# Substitutions in a nanobody designed against CyaY

The target was the iron-sulfur cluster assembly protein CyaY from Neisseriales.

Target sequence: MTESEFLNLTDGIFSRIEAAIDDAGTDADYLTNGNVLEIEFDNGSKIVVNRHTANQELWIAAKSGGYHFARSGEQWIAARDGAEFFSTLSAAIRDASGEDFQLEA

Starting nanobody, numbered sequentially along the chain: QWQLVESGGGLVQAGGSLRLSCTASGFTVSDAFMGWYRQTAGNEREWVAFIIEGDYTSYADSVEGRFTISRDNAKNTVYLQMNSLKPEDTAVYYCAAWPYSESSGRYPEYWGQGTPVTVSS

Folding the sequences together gives this model.
């Protein structure tokens, strides 16, 4: 896909993540700065979601490590183990917040 | 082949400074998501700082304003400058890297051996 198409698609994904945090009432703040969405929890932990335009990937950085996801059909899939982006991010948010949380794919 | 080597840890008095180094071999630090993590006895490992493309940096609240992550591409090294150290900063510090790798369809992940830091009061 083109760079413009990738940016538009991932803008929508960042917006969905922000809305899900707001709707769930999770004790977290978020800040988007260009290609980076930071999620900060009350205990001082952070999750970083990054989009790489050159590789057309989404990345999650959390205390357990880093995860890369490429577009596969309508999903974002990790080549490492086949994990799905929204499920992985939901688990990271639950782990960081200690609260229930689920993103819809 | 692929290796991260931390150095610069040691014993320091509260209020002091240390500079940790993480030198990479087998990949280029400018082509990786790099981070520092730390672990105290009996606790989970916690992140300290990240540096990603475009020199975007992010810090844990507990160290923001005191620690600075940076990189020197010529030396293929990432640094953690730790100022105004507190006893609470006592931990084993680990360098971690997630290099960009498209060719294998795998996401390589590297961790250093750890460098102990002790901050005495």
């Amino acid at each position: 896909m083109t760079e413009s198409e990738f940016l538009n698609l991932t803008d929508g994904i960042f917006s969905r993540i922000e809305a899900a945090i707001d709707d769930a009432g999770t004790d977290a703040d978020y800040l988007t700065n260009g290609n980076v969405l930071e999620i900060e929890f009350d205990n001082g932990s952070k999750i970083v979601v990054n989009r790489h335009t050159a590789n057309q990937e989404l990345w999650i950085a959390a205390k357990s490590g880093g995860y890369h996801f490429a577009r596969s059909g309508e999903q974002w899939i990790a080549a490492r183990d086949g994990a799905e982006f929204f499920s992985t991010l939901s688990a990271a948010i639950r782990d960081a917040s200690g609260e229930d949380f689920q993103l819809e794919a | 082949q692929w290796q991260l080597v931390e150095s610069g840890g040691g014993l320091v008095q509260a209020g002091g400074s240390l500079r940790l180094s993480c030198t990479a071999s087998g990949f280029t630090v400018s082509d990786a998501f790099m981070g520092w993590y730390r672990q105290t006895a009996g606790n989970e490992r916690e992140w300290v700082a990240f540096i990603i493309e475009g020199d975007y940096t992010s810090y844990a609240d507990s160290v923001e304003g005191r620690f600075t992550i940076s990189r020197d591409n010529a030396k293929n090294t990432v640094y953690l400058q730790m100022n105004s150290l507190k006893p609470e900063d006592t931990a084993v510090y680990y360098c971690a890297a997630w290099p960009y790798s498209e060719s294998s369809g795998r996401y390589p992940e590297y961790w250093g051996q750890g460098t102990p830091v002790t901050v005495s009061s």

All structures and effects on binding were computed, and none was measured experimentally.

## Round 1: serine in place of Tyr107

Serine in place of Tyr107, in the binder's CDR3 loop, was predicted to be neutral, so the starting design remained the incumbent. The tyrosine had hydrogen-bonded to target Glu57, rested against His68 and bonded through its backbone to Arg80. Serine instead formed a backbone-to-backbone hydrogen bond with target Gly66, which may have offset those losses.

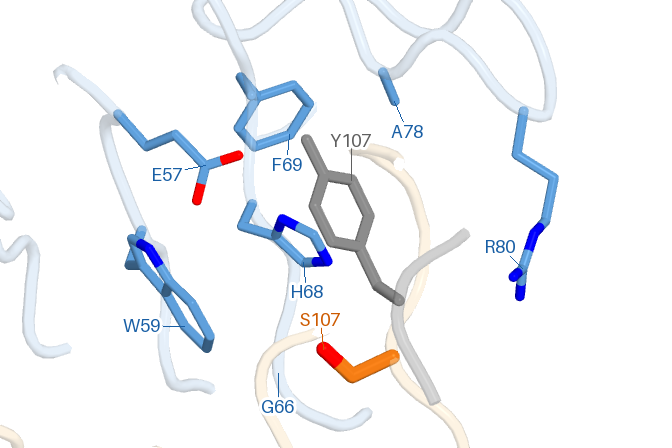
Serine (orange) in place of Tyr107 (gray), with target residues in blue, including Glu57, Gly66, His68 and Arg80. Each close-up shows one of several predicted models, with close polar atoms joined by dashes; the text counts only contacts that most of the models share.

## Round 2: histidine in place of Ser58

Histidine in place of Ser58, in CDR2, ranked worse and was dropped. The small serine hydroxyl had hydrogen-bonded to target Glu38. The variant could not be placed reliably on CyaY, so crowding by the larger ring was only a possible explanation.

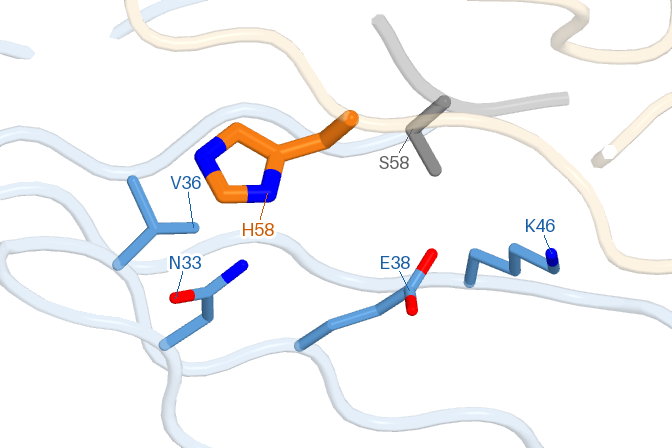
Histidine in place of Ser58, with target Asn33, Val36, Glu38 and Lys46.

## Round 3: glutamate in place of Phe33

Predicted affinity rose with glutamate in place of Phe33, in CDR1, and this variant became the incumbent. Phenylalanine had lain against target Trp59 and Ala61. Glutamate kept the Trp59 contact and reached target His68, forming a hydrogen bond that a phenyl ring cannot offer and that plausibly contributed to the gain.

Nearby, binder Phe50 and Ile52 gained contact with target Trp59 as binder Tyr100 lost it, and binder Tyr37 bonded to the backbone of target Gly65. Phe50 left target Val48, and binder Glu53 lost its hydrogen bond to target His52.

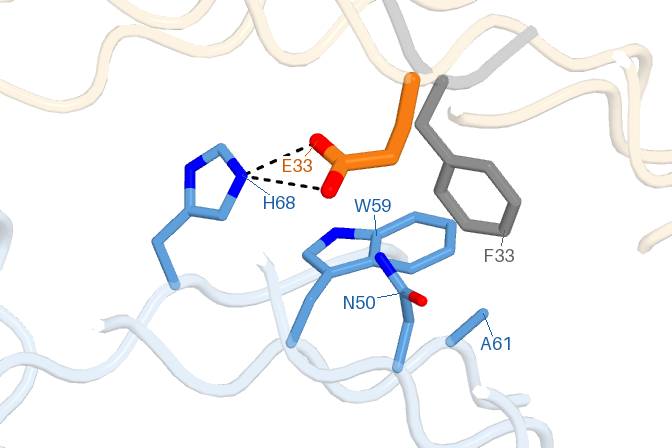
Glutamate in place of Phe33, with target Asn50, Trp59, Ala61 and His68.

## Round 4: phenylalanine, valine and aspartate at 34, 99 and 101

Phenylalanine in place of Met34 (CDR1), valine in place of Pro99 and aspartate in place of Ser101 (both CDR3) were together predicted to be deleterious and were discarded. Pro99 had grazed target His68; otherwise, neither the old nor the new residues touched CyaY consistently. The effect was probably indirect: among other shifts, binder Glu53 lost packing against target His52, and binder Tyr56 against target Glu38. No single substitution could be blamed.

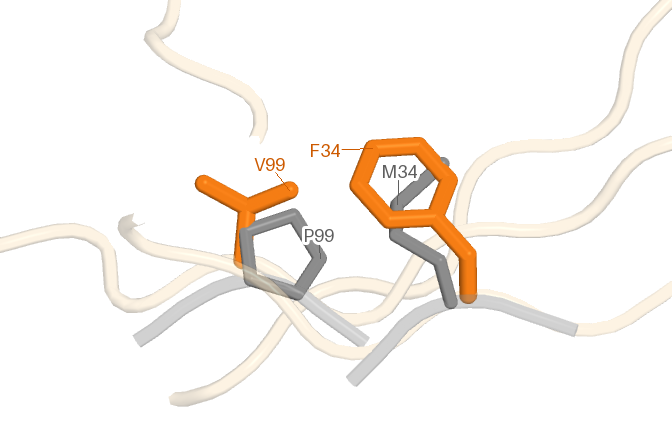
Valine in place of Pro99 and phenylalanine in place of Met34, with no target residue near enough to draw.

## Round 5: aspartate in place of Glu102

Aspartate in place of Glu102, in CDR3, ranked level with the incumbent and was not adopted. Glutamate had only brushed target Asn55, and the shorter acid made no lasting contact, so little appeared to be at stake.

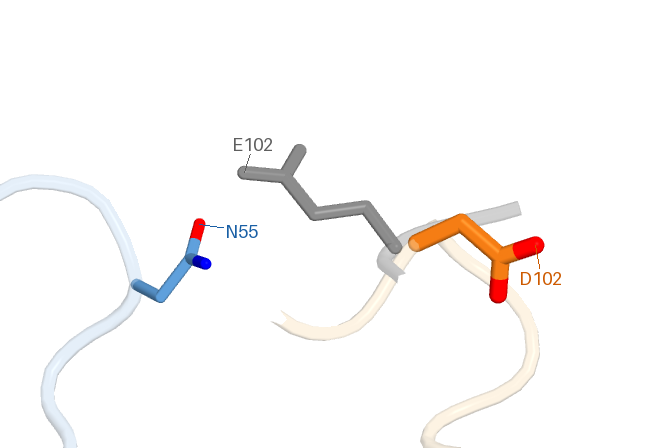
Aspartate in place of Glu102, with target Asn55.

## Round 6: leucine in place of Glu102

Leucine in place of Glu102 was predicted to be neutral, and the incumbent stood. The marginal contact with target Asn55 disappeared along with the negative charge, suggesting that neither mattered much.

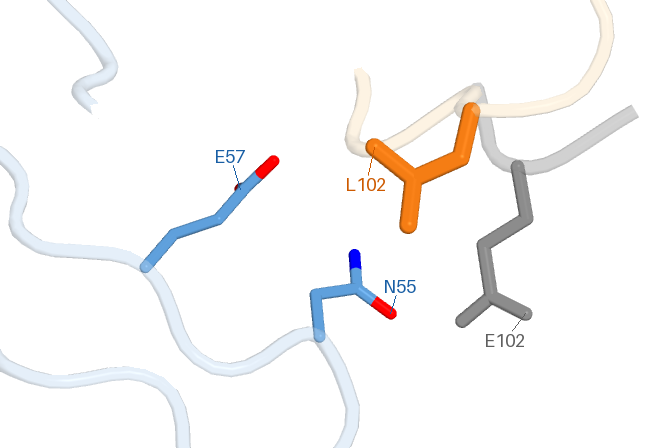
Leucine in place of Glu102, with target Asn55 and Glu57.

## Round 7: leucine in place of Tyr107

With leucine in place of Tyr107, predicted affinity was about unchanged, and tyrosine was kept. It had hydrogen-bonded to target Glu57 and lain against Glu57, His68 and Ala79, whereas leucine held no persistent contact. The contacts did not explain why this loss was tolerated.

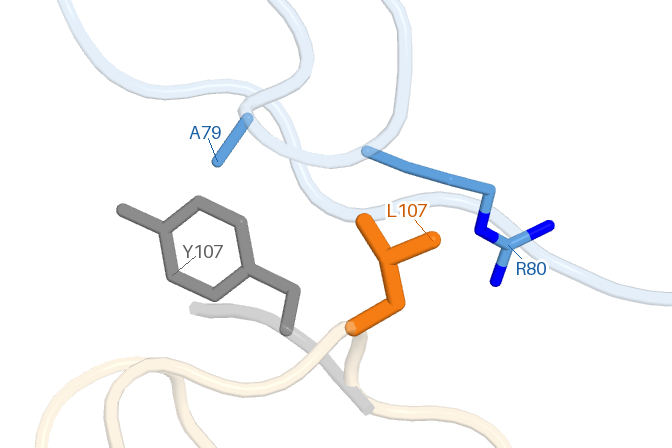
Leucine in place of Tyr107, with the previous binder overlaid on the new pose beside target Ala79 and Arg80.

## Round 8: isoleucine in place of Phe50

The variant with isoleucine in place of Phe50, in CDR2, was predicted to bind more tightly and became the incumbent. Phenylalanine had touched target Trp59 and Ala61; isoleucine bridged Trp59 and Val48. Binder Trp47 also reached Val48, although binder Tyr37 lost its bond to the backbone of target Gly65. A compact, branched side chain apparently fitted this hydrophobic patch on the target's strands better than a flat ring.

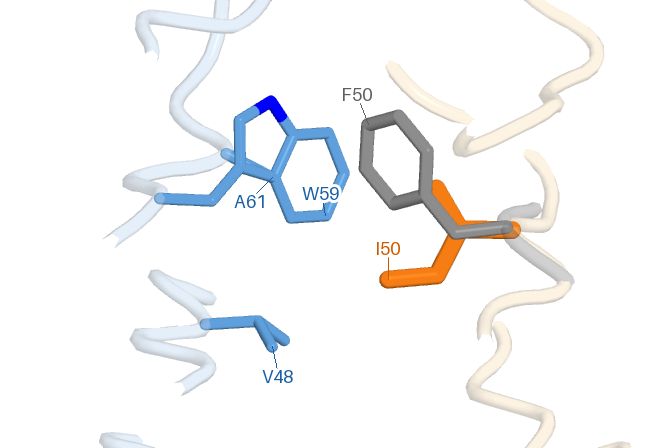
Isoleucine in place of Phe50, with target Val48, Trp59 and Ala61.

## Round 9: arginine in place of Ser58

Arginine in place of Ser58 was far inferior by the score and was rejected. In principle, arginine could have replaced serine's hydrogen bond to target Glu38 with a salt bridge, but no dependable model of the complex emerged. As with histidine, lack of room was a plausible cause.

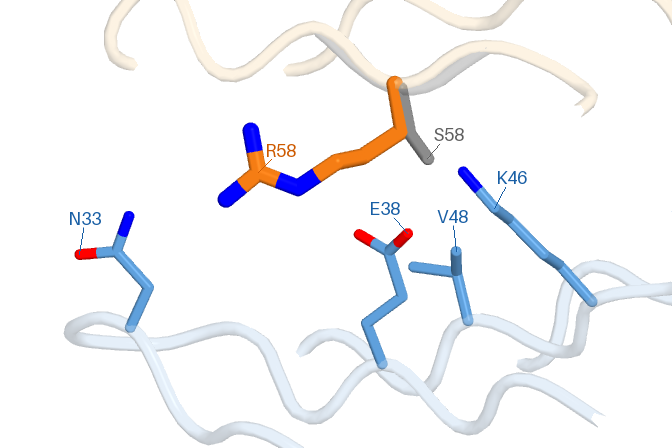
Arginine in place of Ser58, overlaid on the earlier design's pose, with target Asn33, Glu38, Lys46 and Val48.

## Round 10: serine in place of Pro99

Predicted affinity fell with serine in place of Pro99, so proline stayed. Only a glancing contact with target His68 was lost directly. Among shifts elsewhere in CDR3, however, Tyr100 left target His52 and Tyr107 lost its hydrogen bond to target Glu57, while Trp98 and Arg106 gained packing. Proline restricts the backbone and may have held the loop in shape, an interpretation also consistent with round 4.

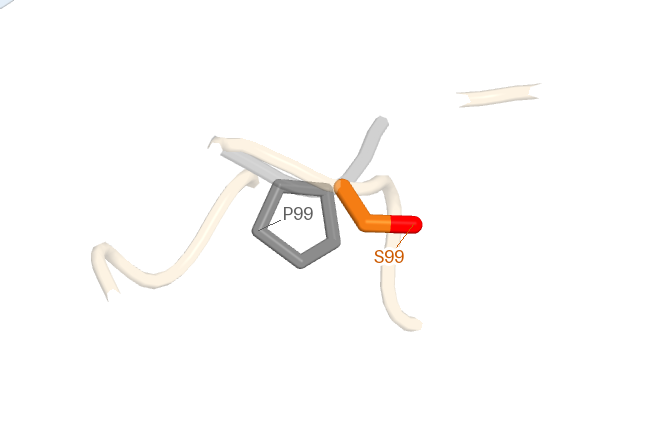
Serine in place of Pro99, with no target residue within drawing range.

## Round 11: tyrosine, glutamine and aspartate at 33, 53 and 109

Tyrosine in place of Glu33, glutamine in place of Glu53 (CDR2) and aspartate in place of Glu109 (CDR3) together ranked far worse and were dropped. In the incumbent, Glu33 had hydrogen-bonded to target His68, Glu53 had bonded to target His52, and Glu109 had formed a salt bridge with target Arg80. Each acid was removed or shortened, but the variant's placement was too uncertain to show which change mattered.

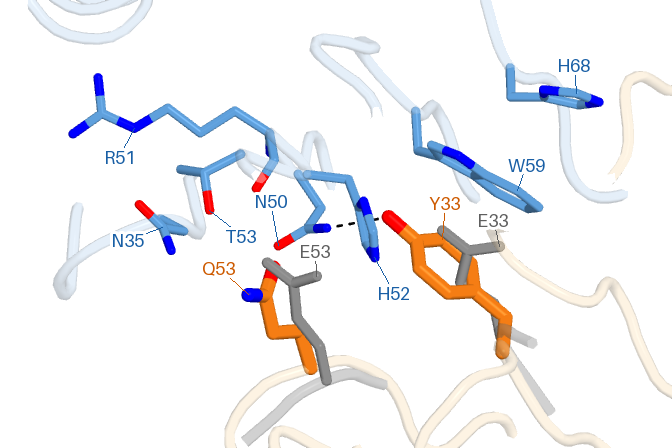
Tyrosine in place of Glu33 and glutamine in place of Glu53, with target residues including Asn50, His52, Trp59 and His68.

## Round 12: tyrosine in place of Ser58

Tyrosine in place of Ser58 was predicted to be strongly deleterious and was not kept. The ring lay against target Glu38 and Val48 without reproducing serine's hydrogen bond. The binder shifted, and its Tyr56 lost both its contact with target Val36 and its hydrogen bond to Glu38. Bulk at position 58 thus appeared to dislodge a neighbor.

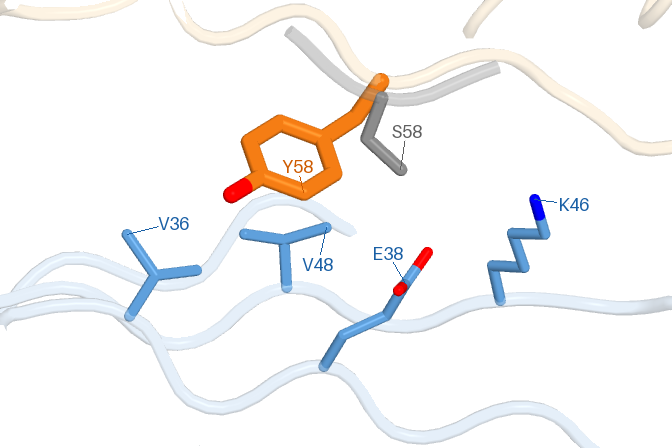
Tyrosine in place of Ser58, with target Val36, Glu38, Lys46 and Val48.

## Round 13: valine at 52, glutamate at 104 and 108

Valine in place of Ile52 (CDR2), with glutamate in place of both Ser104 and Pro108 (CDR3), was superior by the score, and all were carried forward. The smaller valine preserved isoleucine's contacts with target Asn50 and Trp59, while positions 104 and 108 had no stable contact before or after.

Binder Glu33 gained hydrogen bonds to target Asn50 and His52, and its packing moved from His68 to His52. Binder Trp98 left target Gly65, and binder Tyr100 left His52. Trimming residue 52 may have given Glu33 room, but no variant isolated that substitution.

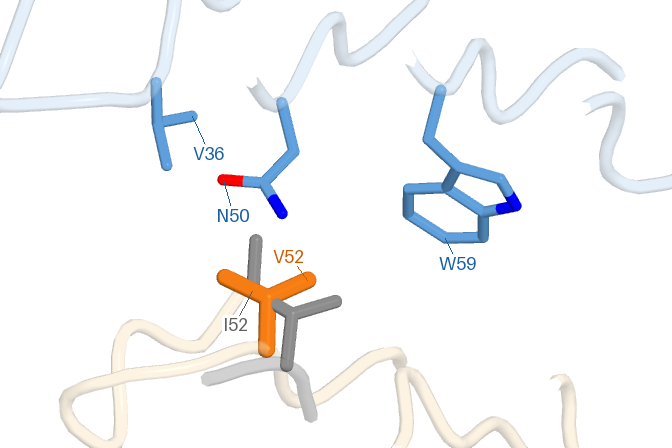
Valine in place of Ile52, with target Val36, Asn50 and Trp59.

## Round 14: arginine in place of Glu102

Arginine in place of Glu102 ranked about the same, leaving the incumbent unchanged. Neither side chain engaged CyaY steadily, which probably explained why even a charge reversal was tolerated.

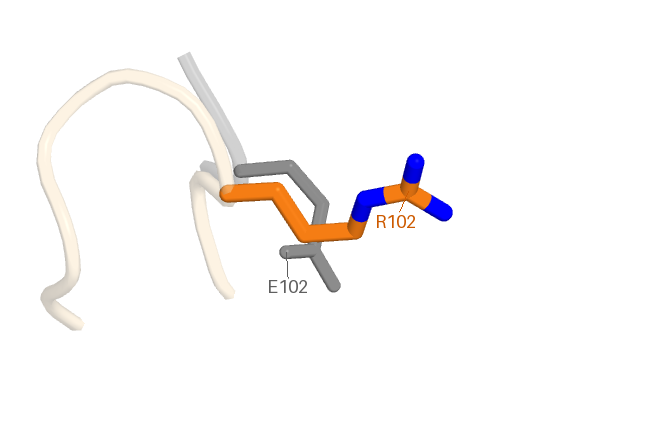
Arginine in place of Glu102, with no target residue close enough to show.

## Round 15: valine in place of Ser58

Predicted affinity held steady with valine in place of Ser58, and serine was retained. Valine traded the hydrogen bond to target Glu38 for packing against Glu38 and Val48, and binder Tyr56 also settled against Glu38. The hydroxyl therefore seemed replaceable, provided the side chain stayed small.

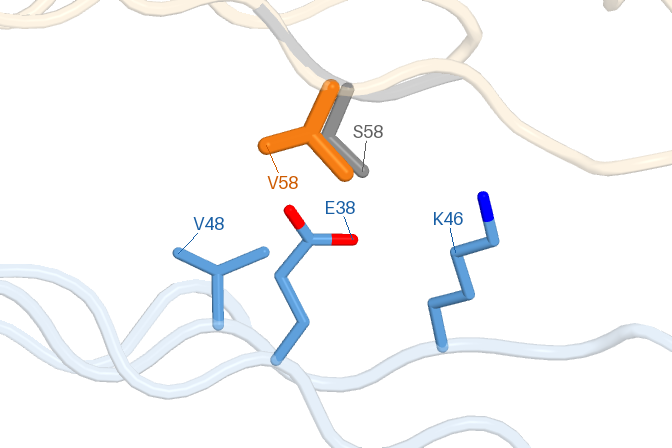
Valine in place of Ser58, with target Glu38, Lys46 and Val48.

## Round 16: phenylalanine in place of Glu33

With phenylalanine in place of Glu33, the nanobody was predicted to bind far more weakly, and the reversion was rejected. Glutamate had hydrogen-bonded to target Asn50, His52 and His68; the ring merely rested on target Trp59, Ala61 and Gly66. Binder Ile50 and Val52 also lost Trp59, and new contacts from binder Tyr37 and Glu53 evidently did not compensate. Together with round 3, this suggested that the site favored a hydrogen-bond acceptor over hydrophobic bulk.

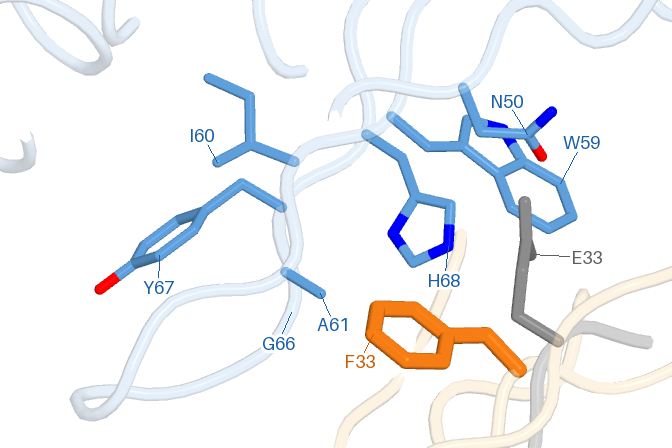
Phenylalanine in place of Glu33, with target residues including Asn50, Trp59, Ala61, Gly66 and His68.

## Round 17: threonine, lysine and asparagine at 33, 56 and 100

Threonine in place of Glu33, lysine in place of Tyr56 (CDR2) and asparagine in place of Tyr100 (CDR3) made predicted affinity fall sharply, and the incumbent stood. The set removed the hydrogen-bonding carboxylate of Glu33, the Tyr56 side chain that met target Asn33, Val36 and Glu38, and the Tyr100 ring that touched target Asn55. No trustworthy binding geometry was found, and the individual effects could not be separated.

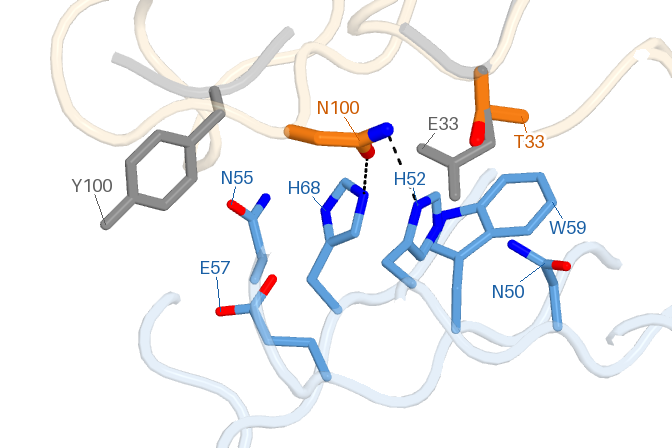
Threonine in place of Glu33 and asparagine in place of Tyr100, with target residues including Asn50, His52, Asn55 and His68.

## Round 18: methionine in place of Ile50

Methionine in place of Ile50 ranked worse and was set aside. It kept contact with target Trp59 but not Val48. Elsewhere, binder Glu46 left target Lys63 and binder Arg106 reached target Ala79. Like the phenylalanine replaced in round 8, methionine missed Val48, suggesting that shape mattered beyond hydrophobicity.

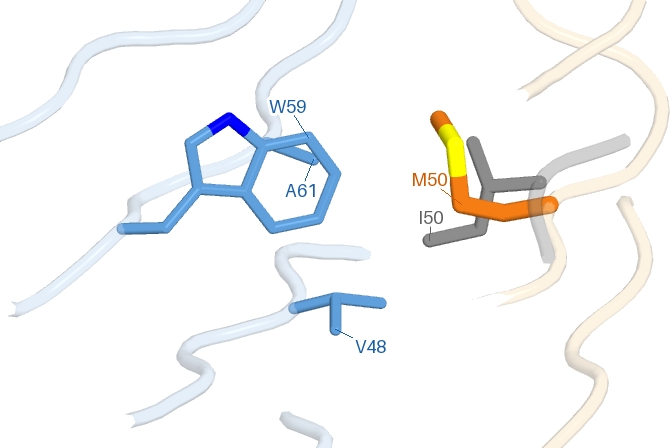
Methionine in place of Ile50, with target Val48, Trp59 and Ala61.

## Round 19: methionine, glutamate and threonine at 56, 58 and 107

Methionine in place of Tyr56, glutamate in place of Ser58 and threonine in place of Tyr107 were jointly far inferior by the score and were discarded. Methionine still touched target Asn33 but lost Val36 and the hydrogen bond to Glu38. Binder Glu58 brought a negative charge close to that same target acid. Threonine gave up tyrosine's hydrogen bonds to target His52 and Asn55, bonding to Glu57 instead, and binder Glu33 also lost its bond to His52. Both repulsion and lost contacts may have contributed, in unknown proportions.

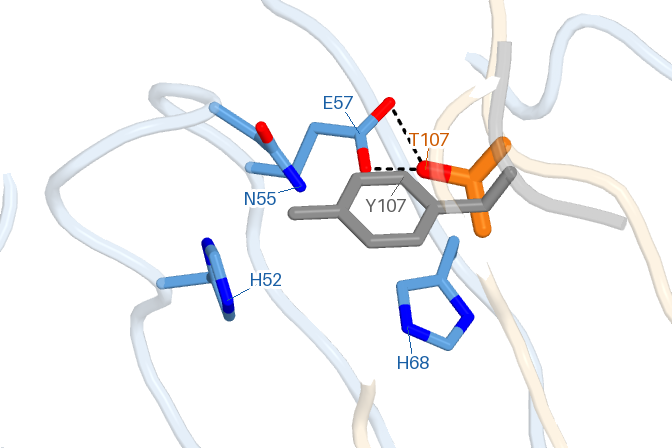
Threonine in place of Tyr107, with target His52, Asn55, Glu57 and His68.

## The resulting design

The best design was the incumbent from round 13, carrying Glu33, Ile50, Val52, Glu104 and Glu108. It ranked far better than the starting nanobody, and its interface was predicted with moderate confidence.

Final sequence: QWQLVESGGGLVQAGGSLRLSCTASGFTVSDAEMGWYRQTAGNEREWVAIIVEGDYTSYADSVEGRFTISRDNAKNTVYLQMNSLKPEDTAVYYCAAWPYSESEGRYEEYWGQGTPVTVSS

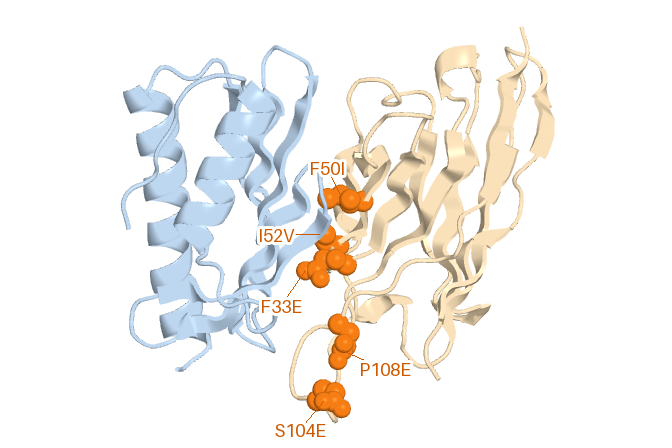
The whole complex, with CyaY in pale blue, the nanobody in pale orange and side chains that differ from the start as orange spheres.

## What the predictions favored against CyaY

The predictions favored a polar anchor beside compact hydrophobic packing. Glutamate at binder position 33 hydrogen-bonded to target Asn50, His52 and His68. Branched aliphatic residues at 50 and 52 covered target Trp59, with isoleucine at 50 also reaching Val48. Near target Glu38, the preference was for a small residue at 58, serine or valine, alongside binder Tyr56, although that tyrosine was only ever replaced in combination.

In CDR3, proline was favored at 99, possibly for loop shape. Binder Trp98 lay against target Trp59, Gly66 and His68, while binder Glu109 and framework Glu64 formed salt bridges with target Arg80 and Lys46, respectively; none was tested alone. Position 102 accepted every residue tried, and 107 tolerated serine or leucine in earlier incumbents despite its contacts.

The predictions disfavored phenylalanine at 33, phenylalanine or methionine at 50, loss of Pro99, and large side chains at 58, where an acid facing target Glu38 was also suspect.